# Mutating an antibody Fv against a Nocardia DUF6959 family protein

The target is a DUF6959 family protein from Nocardia: MKFDAEIIGTEGDYSLVAWEGRRFPGLLVQGDSLSILLDTLEESISELREGNVDDGMFALEAALAAVRSMIGSYERLMAYSGHPLPYAPRGNG

The starting Fv, numbered sequentially along each chain: VH: EVQLQESGPGLAKPSQTLSLTCSVTGSSITKRIWNWIRKFPGNKLEYMGYIDDDGSTYYNPSLKSQISITRDTSKNHYYLQLNSVTTEDTATYYCARQHKLPGAINVWGTGTTVTVSS VL: DIVLTQSPASLPVSLGQRATISCRASKSLTNAFFTALHWYQQKPGQPPKPLIYLASILASGVPARFSGSGSGTDFTLNIHPVEEEDAATYYCQHALEVPLTFGGGTKLEIK

Predicted complex (target, then binder):
């Protein structure tokens, strides 16, 4: 079974995609980007378990920055395309 | 605490092969990325290459086939070999640990100076 | 290779003043997950010491008088107020791709 999908917009390495059966568009993230995020989180846990707190916290902050980048792109692309967010925005207006 | 210490000859003659050792304590070299970086007289830094957690290597194309990076996981050491050196290879050589992402070099060795002269 | 151009090469500054060091990249460093630009401090006889990660995050133990900013291709390291112990050479480094490259360095001197 196949579905049509539409690329609504792109910002850097991220694309906003819509397809039938979904109420809100999703963010397309490349598999190598996901693999790098996983590696960063595993590094954080490994360092913390070894007692290297500063290295562990740095890796965690890097992973958090990556997720914030994804959310930022999603929200900008959603706003540009006129779609309301499927969640409450962070921070106030 | 992770510590890196370089060791090597101090002096080399042109056309010789330079061999350096990095001794690592406080972290296993089977994790993260392990680099060689050198600083020339005049304070310019040059990235030479790495050996990663699975033993794969990368060499800066500027060094082409002159460079080899290897490791001994049982000693927790990794090595730099630089073939056919010239006086332009006179530098302070650093080993350094790098996070896989975002590529920050968080721990540096103390450095070892190698002078290449006739 | 990505070229990092630092300016100035030499920066004399009086105690208590502001020092501003620029790093310009030949390619945007912010199209990935991060702004992959780091700063290091190196004093004579010592290895480089991490100073700022990801353009703006202070490394552990770095005083708040250091700050970093920038995105894309233009980055700045600020030191205010400058103290005697800040006399050093400062390097920017990108980590977007291999090979990693460094800026040419900025030597900060106390007048």
């Amino acid at each position: 079974m196949k579905f049509d999908a539409e690329i609504i917009g792109t910002e850097g390495d991220y694309s906003l995609v819509a397809w039938e059966g979904r109420r809100f568009p999703g963010l397309l993230v490349q598999g190598d980007s996901l693999s790098i995020l996983l590696d960063t989180l595993e590094e954080s846990i490994s360092e913390l378990r070894e007692g290297n707190v500063d290295d562990g916290m740095f890796a965690l902050e890097a992973a958090l920055a990556a997720v914030r980048s994804m959310i930022g792109s999603y929200e900008r692309l959603m706003a540009y395309s006129g779609h309301p967010l499927p969640y409450a925005p962070r921070g106030n207006g | 605490e992770v510590q890196l210490q370089e060791s090597g000859p101090g002096l080399a003659k042109p056309s010789q092969t330079l061999s350096l050792t990095c001794s690592v304590t406080g972290s296993s070299i089977t994790k993260r990325i392990w680099n060689w970086i050198r600083k020339f007289p005049g304070n310019k830094l040059e990235y030479m290459g790495y050996i990663d957690d699975d033993g794969s290597t990368y060499y800066n194309p500027s060094l082409k086939s002159q460079i080899s990076i290897t490791r001994d996981t049982s000693k927790n050491h990794y090595y730099l070999q630089l073939n056919s050196v010239t006086t332009e290879d006179t530098a302070t050589y650093y080993c350094a640990r790098q996070h896989k992402l975002p590529g920050a070099i968080n721990v540096w060795g103390t450095g070892t100076t190698v002078t290449v002269s006739s | 290779d990505i070229v990092l151009t630092q300016s100035p090469a030499s920066l004399p500054v009086s105690l208590g003043q502001r020092a501003t060091i620029s790093c310009r990249a030949s390619k945007s460093l912010t199209n990935a997950f991060f702004t992959a630009l780091h700063w290091y401090q190196q004093k004579p006889g010592q290895p480089p010491k991490p100073l700022i990660y990801l353009a703006s995050i202070l490394a552990s133990g770095v005083p708040a008088r250091f700050s970093g900013s920038g995105s894309g291709t233009d980055f700045t390291l600020n030191i205010h107020p400058v103290e005697e112990e800040d006399a050093a050479t400062y390097y920017c480094q990108h980590a977007l791709e291999v090979p990693l490259t460094f800026g040419g360095g900025t030597k900060l001197e106390i007048k």

All structures and binding outcomes here are computed predictions, not measurements.

## Leucine in place of light-chain Ala32

Light-chain Ala32 only grazes target Ser69. When introduced into the starting Fv, leucine has no predicted effect on binding. It reaches target Ser33 and Ile36, but these contacts apparently add little, so the starting Fv remains the working design.

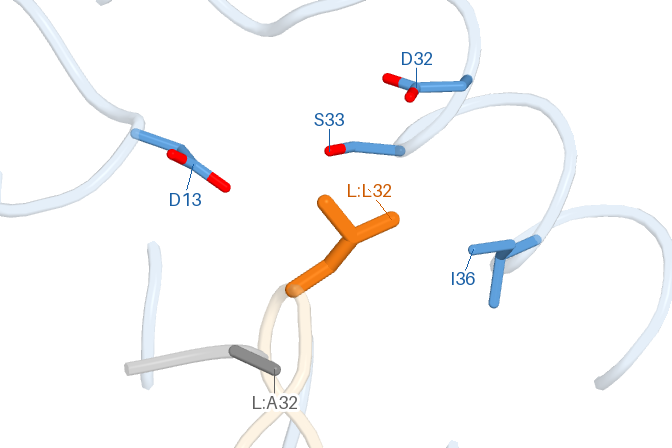
Leucine (orange) in place of light-chain Ala32 (gray), with target Asp13, Asp32, Ser33 and Ile36 (blue). Dashes in these pictures mark polar contacts in a single prediction; only those that persist from model to model count as bonds in the text.

## Phenylalanine in place of heavy-chain Pro102, lysine in place of light-chain Thr30

Heavy-chain Pro102 in CDR-H3 rests on target Phe58, while light-chain Thr30 makes no lasting contact. Engineered into the working design, the pair tightens predicted binding and is kept.

The new ring spans target Thr40, Phe58 and Ala62, whereas the lysine finds no steady partner. Broader nonpolar packing is a plausible reason, though neither mutation is tested alone.

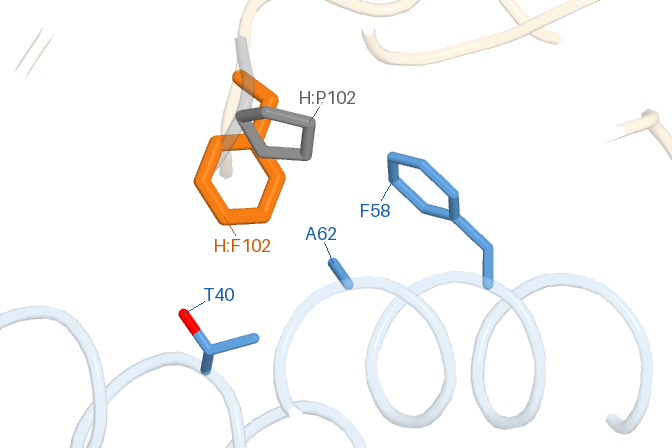
Phenylalanine in place of heavy-chain Pro102, with target Thr40, Phe58 and Ala62.

## Histidine in place of heavy-chain Arg32, isoleucine in place of light-chain Phe33

Heavy-chain Arg32 in CDR-H1 forms a salt bridge with target Glu47. Light-chain Phe33 in CDR-L1 lies against target Tyr14, Val29, Ser33, Leu37, Ala66 and Met70. This mutant is expected to bind about as well as the working design, and is set aside.

Histidine gives up the salt bridge, and isoleucine holds most of the hydrophobic patch. Neither original side chain looks essential, although opposing effects could be cancelling.

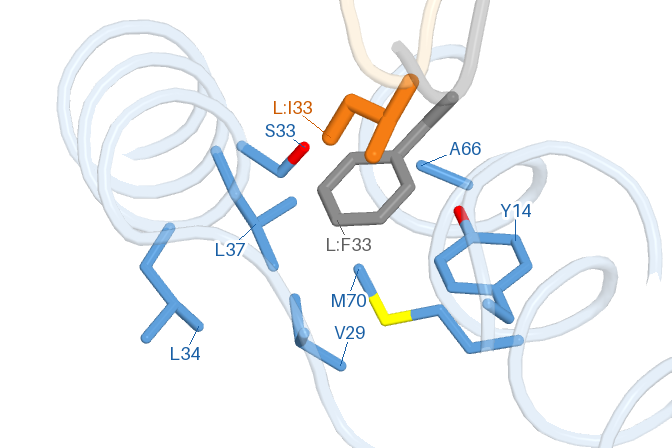
Isoleucine in place of light-chain Phe33, with target Tyr14, Val29, Leu37 and Met70.

## Tyrosine in place of light-chain Phe33, tryptophan in place of light-chain Tyr53

Light-chain Phe33 occupies that same patch, and framework Tyr53 leans on target Phe58. The mutations appear inconsequential for predicted binding and are not kept.

Tryptophan still meets target Phe58, while the new tyrosine retains target Ser33, Leu37 and Ala66. The larger aromatics reach no new partners, which may be why nothing is gained.

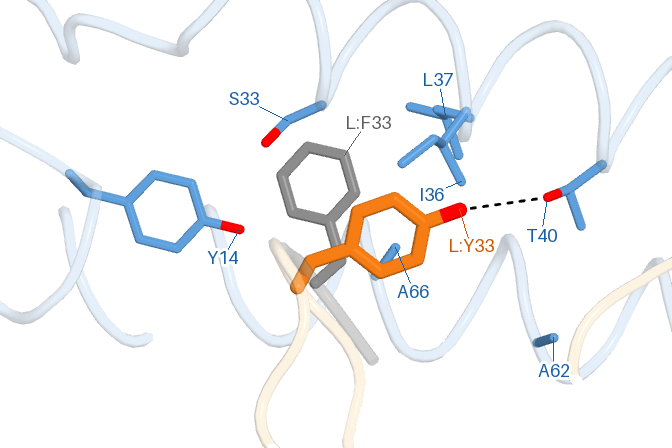
Tyrosine in place of light-chain Phe33, with target Ser33, Leu37 and Ala66.

## Asparagine in place of heavy-chain Arg32, glutamate in place of light-chain Tyr53

The arginine pairs with target Glu47, and the tyrosine covers target Phe58. Together, the replacements make predicted binding far worse, and both are dropped.

The mutant cannot be placed reliably on the target, so there are no contacts to read. Removing a positive charge and adding a negative one probably suits this acidic surface poorly, and losing the ring may also matter.

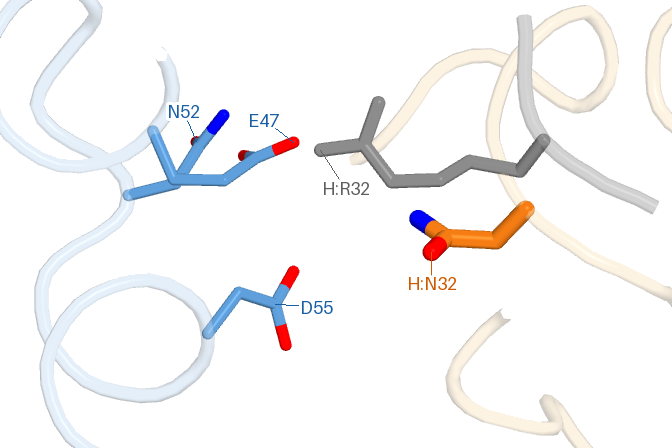
Asparagine in place of heavy-chain Arg32, with target Glu47, Asn52 and Asp55.

## Phenylalanine in place of heavy-chain Asn106, isoleucine in place of light-chain Phe33

Heavy-chain Asn106 in CDR-H3 hydrogen-bonds to target Asp55, and light-chain Phe33 sits on the patch around target Leu37. The double mutation boosts predicted affinity and joins the working design.

Heavy-chain Phe106 lies against target Asp55 and Phe58, and heavy-chain His99 gains a hydrogen bond to that aspartate's backbone. Isoleucine keeps the patch except for target Val29. Since it also features in a neutral pair, the new ring is the likelier contributor, but that remains an inference.

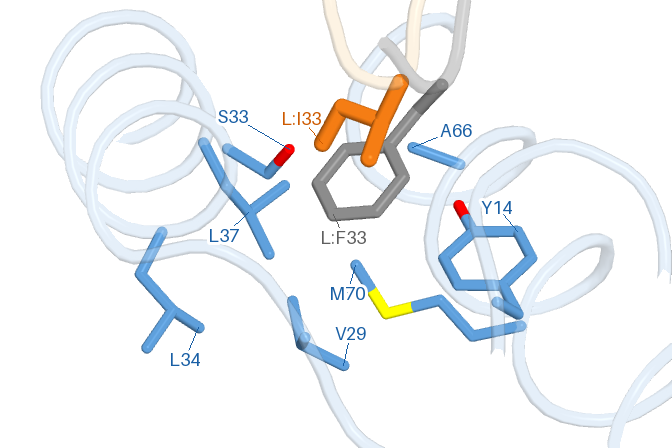
Isoleucine in place of light-chain Phe33, with target Tyr14, Ser33, Leu37, Ala66 and Met70.

## Tyrosines in place of light-chain Phe34 and Leu96

Light-chain Phe34 touches target Ile36, Thr40, Ala62 and Ala66, while the CDR-L3 leucine has no stable contact. When introduced, the tyrosines leave predicted binding about the same and are not retained.

Light-chain Tyr34 keeps only target Ile36, and the other tyrosine engages nothing. The contacts do not explain why the lost packing costs so little.

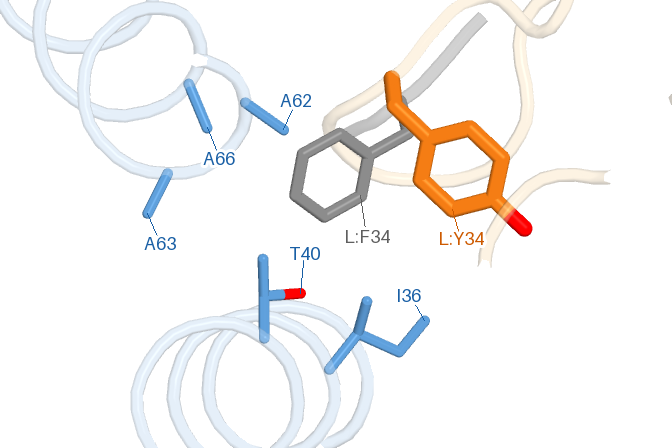
Tyrosine in place of light-chain Phe34, with target Ile36, Thr40, Ala62 and Ala66.

## Leucine in place of heavy-chain Phe106

Heavy-chain Phe106 contacts target Asp55 and Phe58. Engineered into the working design, leucine loosens predicted binding, so phenylalanine stays. Leucine touches the same residues, which suggests that a broad, flat ring fits them better than a smaller branched side chain.

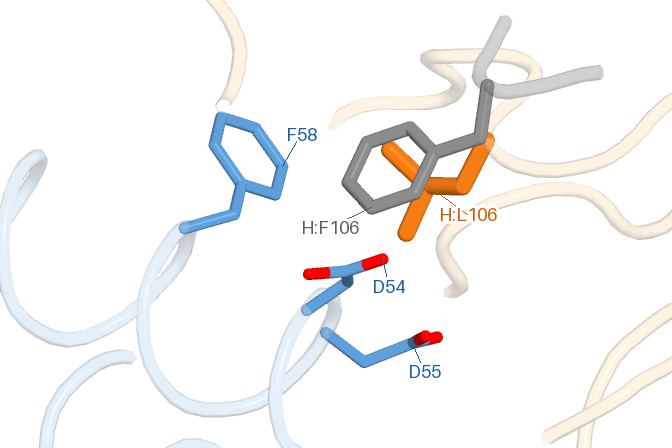
Leucine in place of heavy-chain Phe106, with target Asp54, Asp55 and Phe58.

## Methionine and phenylalanine in place of heavy-chain Leu101 and Ala104, tyrosine in place of light-chain Ala36

Heavy-chain Leu101 meets target Thr40 and Glu43, heavy-chain Ala104 meets target Phe58, and light-chain Ala36 has no regular target partner. This mutant is predicted to bind more avidly than the working design, and replaces it.

Methionine extends to target Asp39, and the new phenylalanine offers target Phe58 a ring instead of a methyl group. Heavy-chain Phe102 also picks up target Ala59 and Ala62, while the tyrosine makes no steady contact. Fuller CDR-H3 packing may be responsible, but the credit cannot be divided.

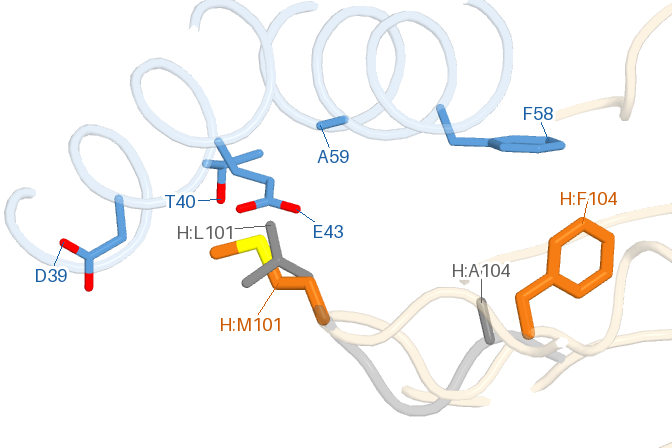
Methionine and phenylalanine in place of heavy-chain Leu101 and Ala104, with target Asp39, Thr40, Glu43 and Phe58.

## Histidine in place of heavy-chain Arg32

Heavy-chain Arg32 now forms salt bridges with target Glu47 and Asp55. Histidine appears beneficial to predicted binding and is carried forward.

It trades both bridges for packing against target Asn52, which does not obviously explain the gain. Exposed salt bridges can be worth little once the cost of shedding water is paid. Histidine is also part of an earlier neutral pair, so its value may depend on context.

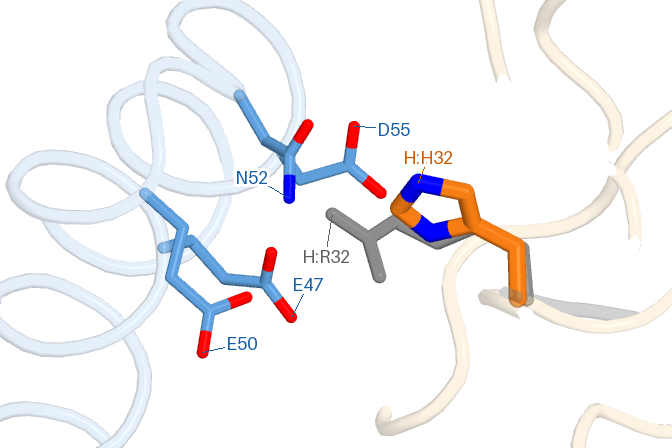
Histidine in place of heavy-chain Arg32, with target Glu47, Glu50, Asn52 and Asp55.

## Lysine and valine in place of heavy-chain His32 and Phe104

The histidine rests on target Asn52 and the phenylalanine on target Phe58. The pair makes predicted binding far worse and is discarded.

Lysine restores the bridges to target Glu47 and Asp55, and valine still touches target Phe58, but heavy-chain His99 loses its hold on target Asp55. Valine may support CDR-H3 less well, or lysine may compete for the aspartate.

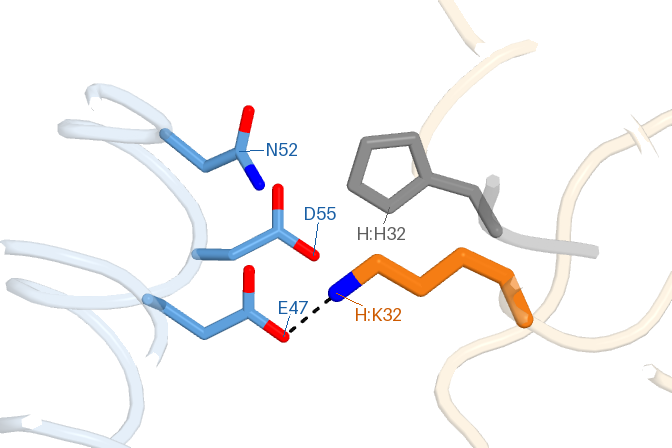
Lysine in place of heavy-chain His32, with target Glu47, Asn52 and Asp55.

## Asparagine and leucine in place of light-chain Thr35 and Val98

Neither original residue, in CDR-L1 and CDR-L3 respectively, contacts the target consistently. The mutations spare predicted affinity and are not adopted. The replacements also stay clear of the target, which probably explains the tolerance.

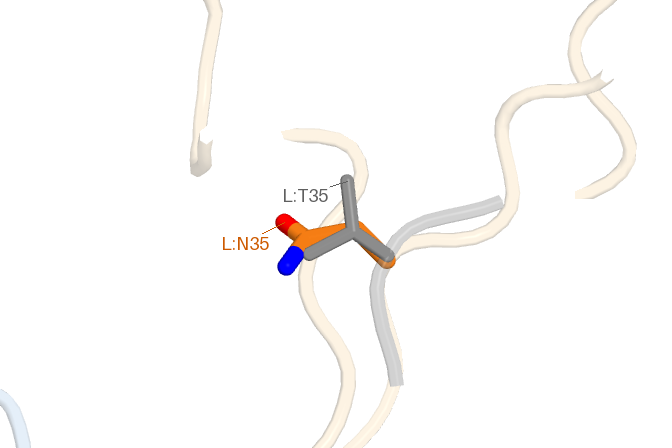
Asparagine in place of light-chain Thr35, with no target residue near enough to show.

## Isoleucine in place of heavy-chain Phe106

Here heavy-chain Phe106 lies against target Phe58. When introduced, isoleucine impairs predicted binding and is rejected. The contact survives, as it does with leucine, so hydrophobicity alone seems insufficient: the ring's size or aromatic character probably matters.

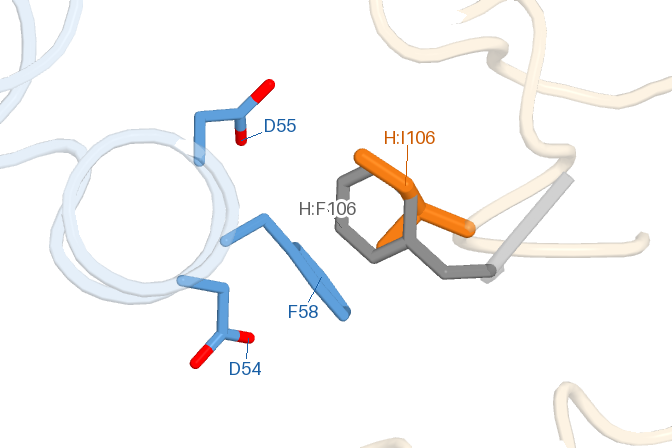
Isoleucine in place of heavy-chain Phe106, with target Asp54, Asp55 and Phe58.

## Tyrosine in place of light-chain Ile57

Light-chain Ile57 in CDR-L2 nestles against a target helix at Glu61, Ala62 and Ala65. Engineered into the working design, tyrosine greatly loosens predicted binding, so isoleucine stays.

Tyrosine reaches only target Ala65, and light-chain Tyr53 loses its hydrogen bond to the backbone of target Phe58. Alanines let a partner approach a helix closely, and the long ring may spoil that fit.

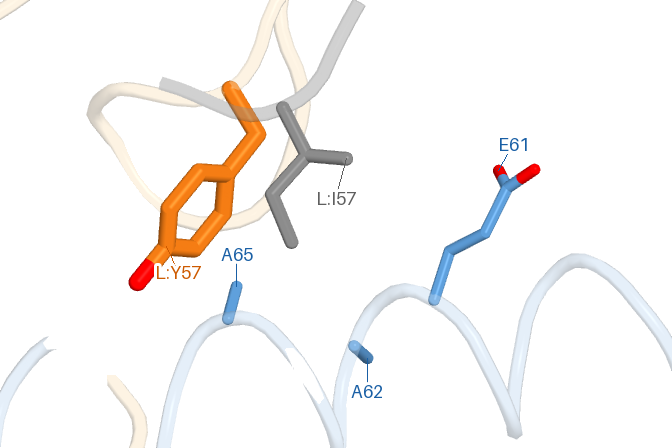
Tyrosine in place of light-chain Ile57, with target Glu61, Ala62 and Ala65.

## Glutamine and histidine in place of heavy-chain His32 and Arg97

Heavy-chain His32 touches target Asn52, while Arg97 in CDR-H3 forms a salt bridge with target Asp55. This mutant is expected to bind less avidly than the working design, and is dropped.

Glutamine hydrogen-bonds to target Glu43 and Glu47, and the new histidine to target Asp55. These bonds may not repay the lost charge pair, although either mutation could be at fault.

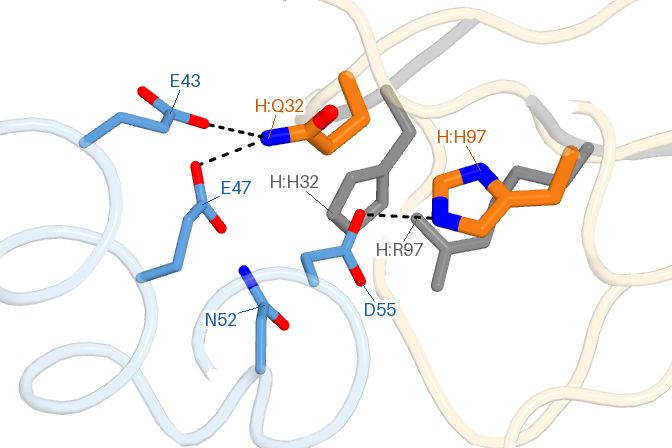
Glutamine and histidine in place of heavy-chain His32 and Arg97, with target Glu43, Glu47, Asn52 and Asp55.

## Histidine and leucine in place of heavy-chain Arg97 and Phe106

The arginine pairs with target Asp55, and the phenylalanine meets target Phe58. The combination appears detrimental to predicted binding and is not kept.

Histidine again substitutes a hydrogen bond for the salt bridge, and leucine touches target Asp55 and Phe58. Leucine is already unfavorable alone, so histidine's share is uncertain.

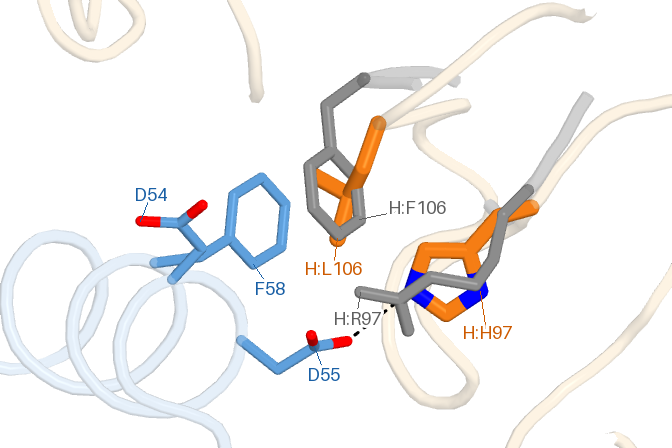
Histidine and leucine in place of heavy-chain Arg97 and Phe106, with target Asp54, Asp55 and Phe58.

## Tyrosine, tryptophan and lysine in place of light-chain Phe34, Leu54 and Ile57

The phenylalanine covers target Ile36, Thr40 and Ala62, the leucine skims target Ala62, and the isoleucine meets target Glu61, Ala62 and Ala65. The triple mutation severely compromises predicted affinity and is discarded.

Tyrosine hydrogen-bonds to the backbone of target Ala62, tryptophan spreads over target Phe58, Glu61 and Ala62, and lysine pairs with target Glu61. However, the Fv shifts, and heavy-chain His99 lets go of target Asp55. The new light-chain contacts seem to come at the expense of the overall fit.

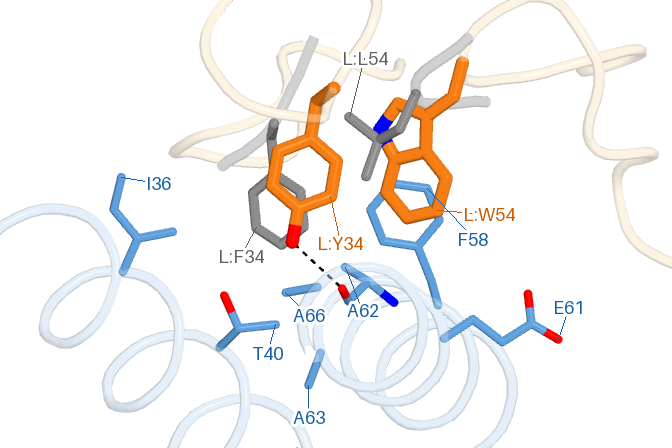
Tyrosine and tryptophan in place of light-chain Phe34 and Leu54, with target Ile36, Phe58, Glu61 and Ala62.

## The resulting design and what this target wants

The best design carries heavy-chain His32, Met101, Phe102, Phe104 and Phe106, plus light-chain Lys30, Ile33 and Tyr36. It is predicted to bind far better than the start, with a confidently modelled interface.

Its sequence: VH: EVQLQESGPGLAKPSQTLSLTCSVTGSSITKHIWNWIRKFPGNKLEYMGYIDDDGSTYYNPSLKSQISITRDTSKNHYYLQLNSVTTEDTATYYCARQHKMFGFIFVWGTGTTVTVSS VL: DIVLTQSPASLPVSLGQRATISCRASKSLKNAIFTYLHWYQQKPGQPPKPLIYLASILASGVPARFSGSGSGTDFTLNIHPVEEEDAATYYCQHALEVPLTFGGGTKLEIK

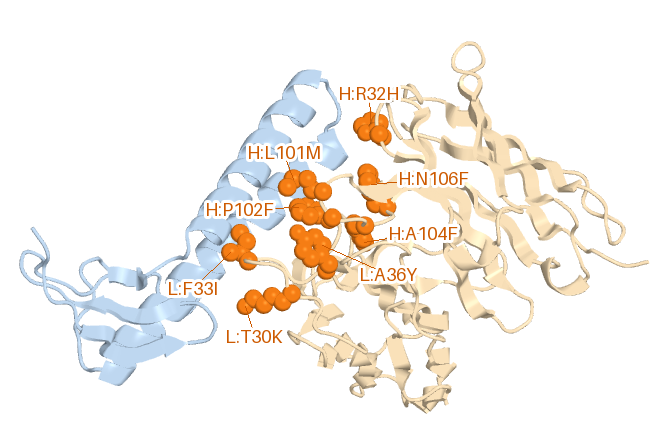
The final complex, with the target pale blue, the binder pale orange and the mutated side chains as orange spheres.

The predictions favor aromatic packing around target Phe58, supplied by heavy-chain Phe104 and Phe106 and light-chain Tyr53, with heavy-chain Phe102 on the nearby target alanines. The evidence is clearest at heavy-chain 106, where both leucine and isoleucine fall short.

They also favor a compact hydrophobic residue at light-chain 57. Light-chain Ile33 and Phe34 and heavy-chain Met101 give nonpolar cover to the target helix around Ile36 and Thr40, and the two light-chain positions tolerate some variation.

Along the acidic edge, the favored arrangement has heavy-chain Arg97 and His99 holding target Asp55, with histidine at heavy-chain 32. Heavy-chain Lys31 and light-chain Lys30 pair with target Glu50 and Asp13, though neither is tested alone.

The predictions argue against a bulky ring at light-chain 57 and, less directly, against an acid at light-chain 53 or a smaller residue at heavy-chain 104. They also discourage adding salt bridges or hydrogen bonds at the cost of close packing.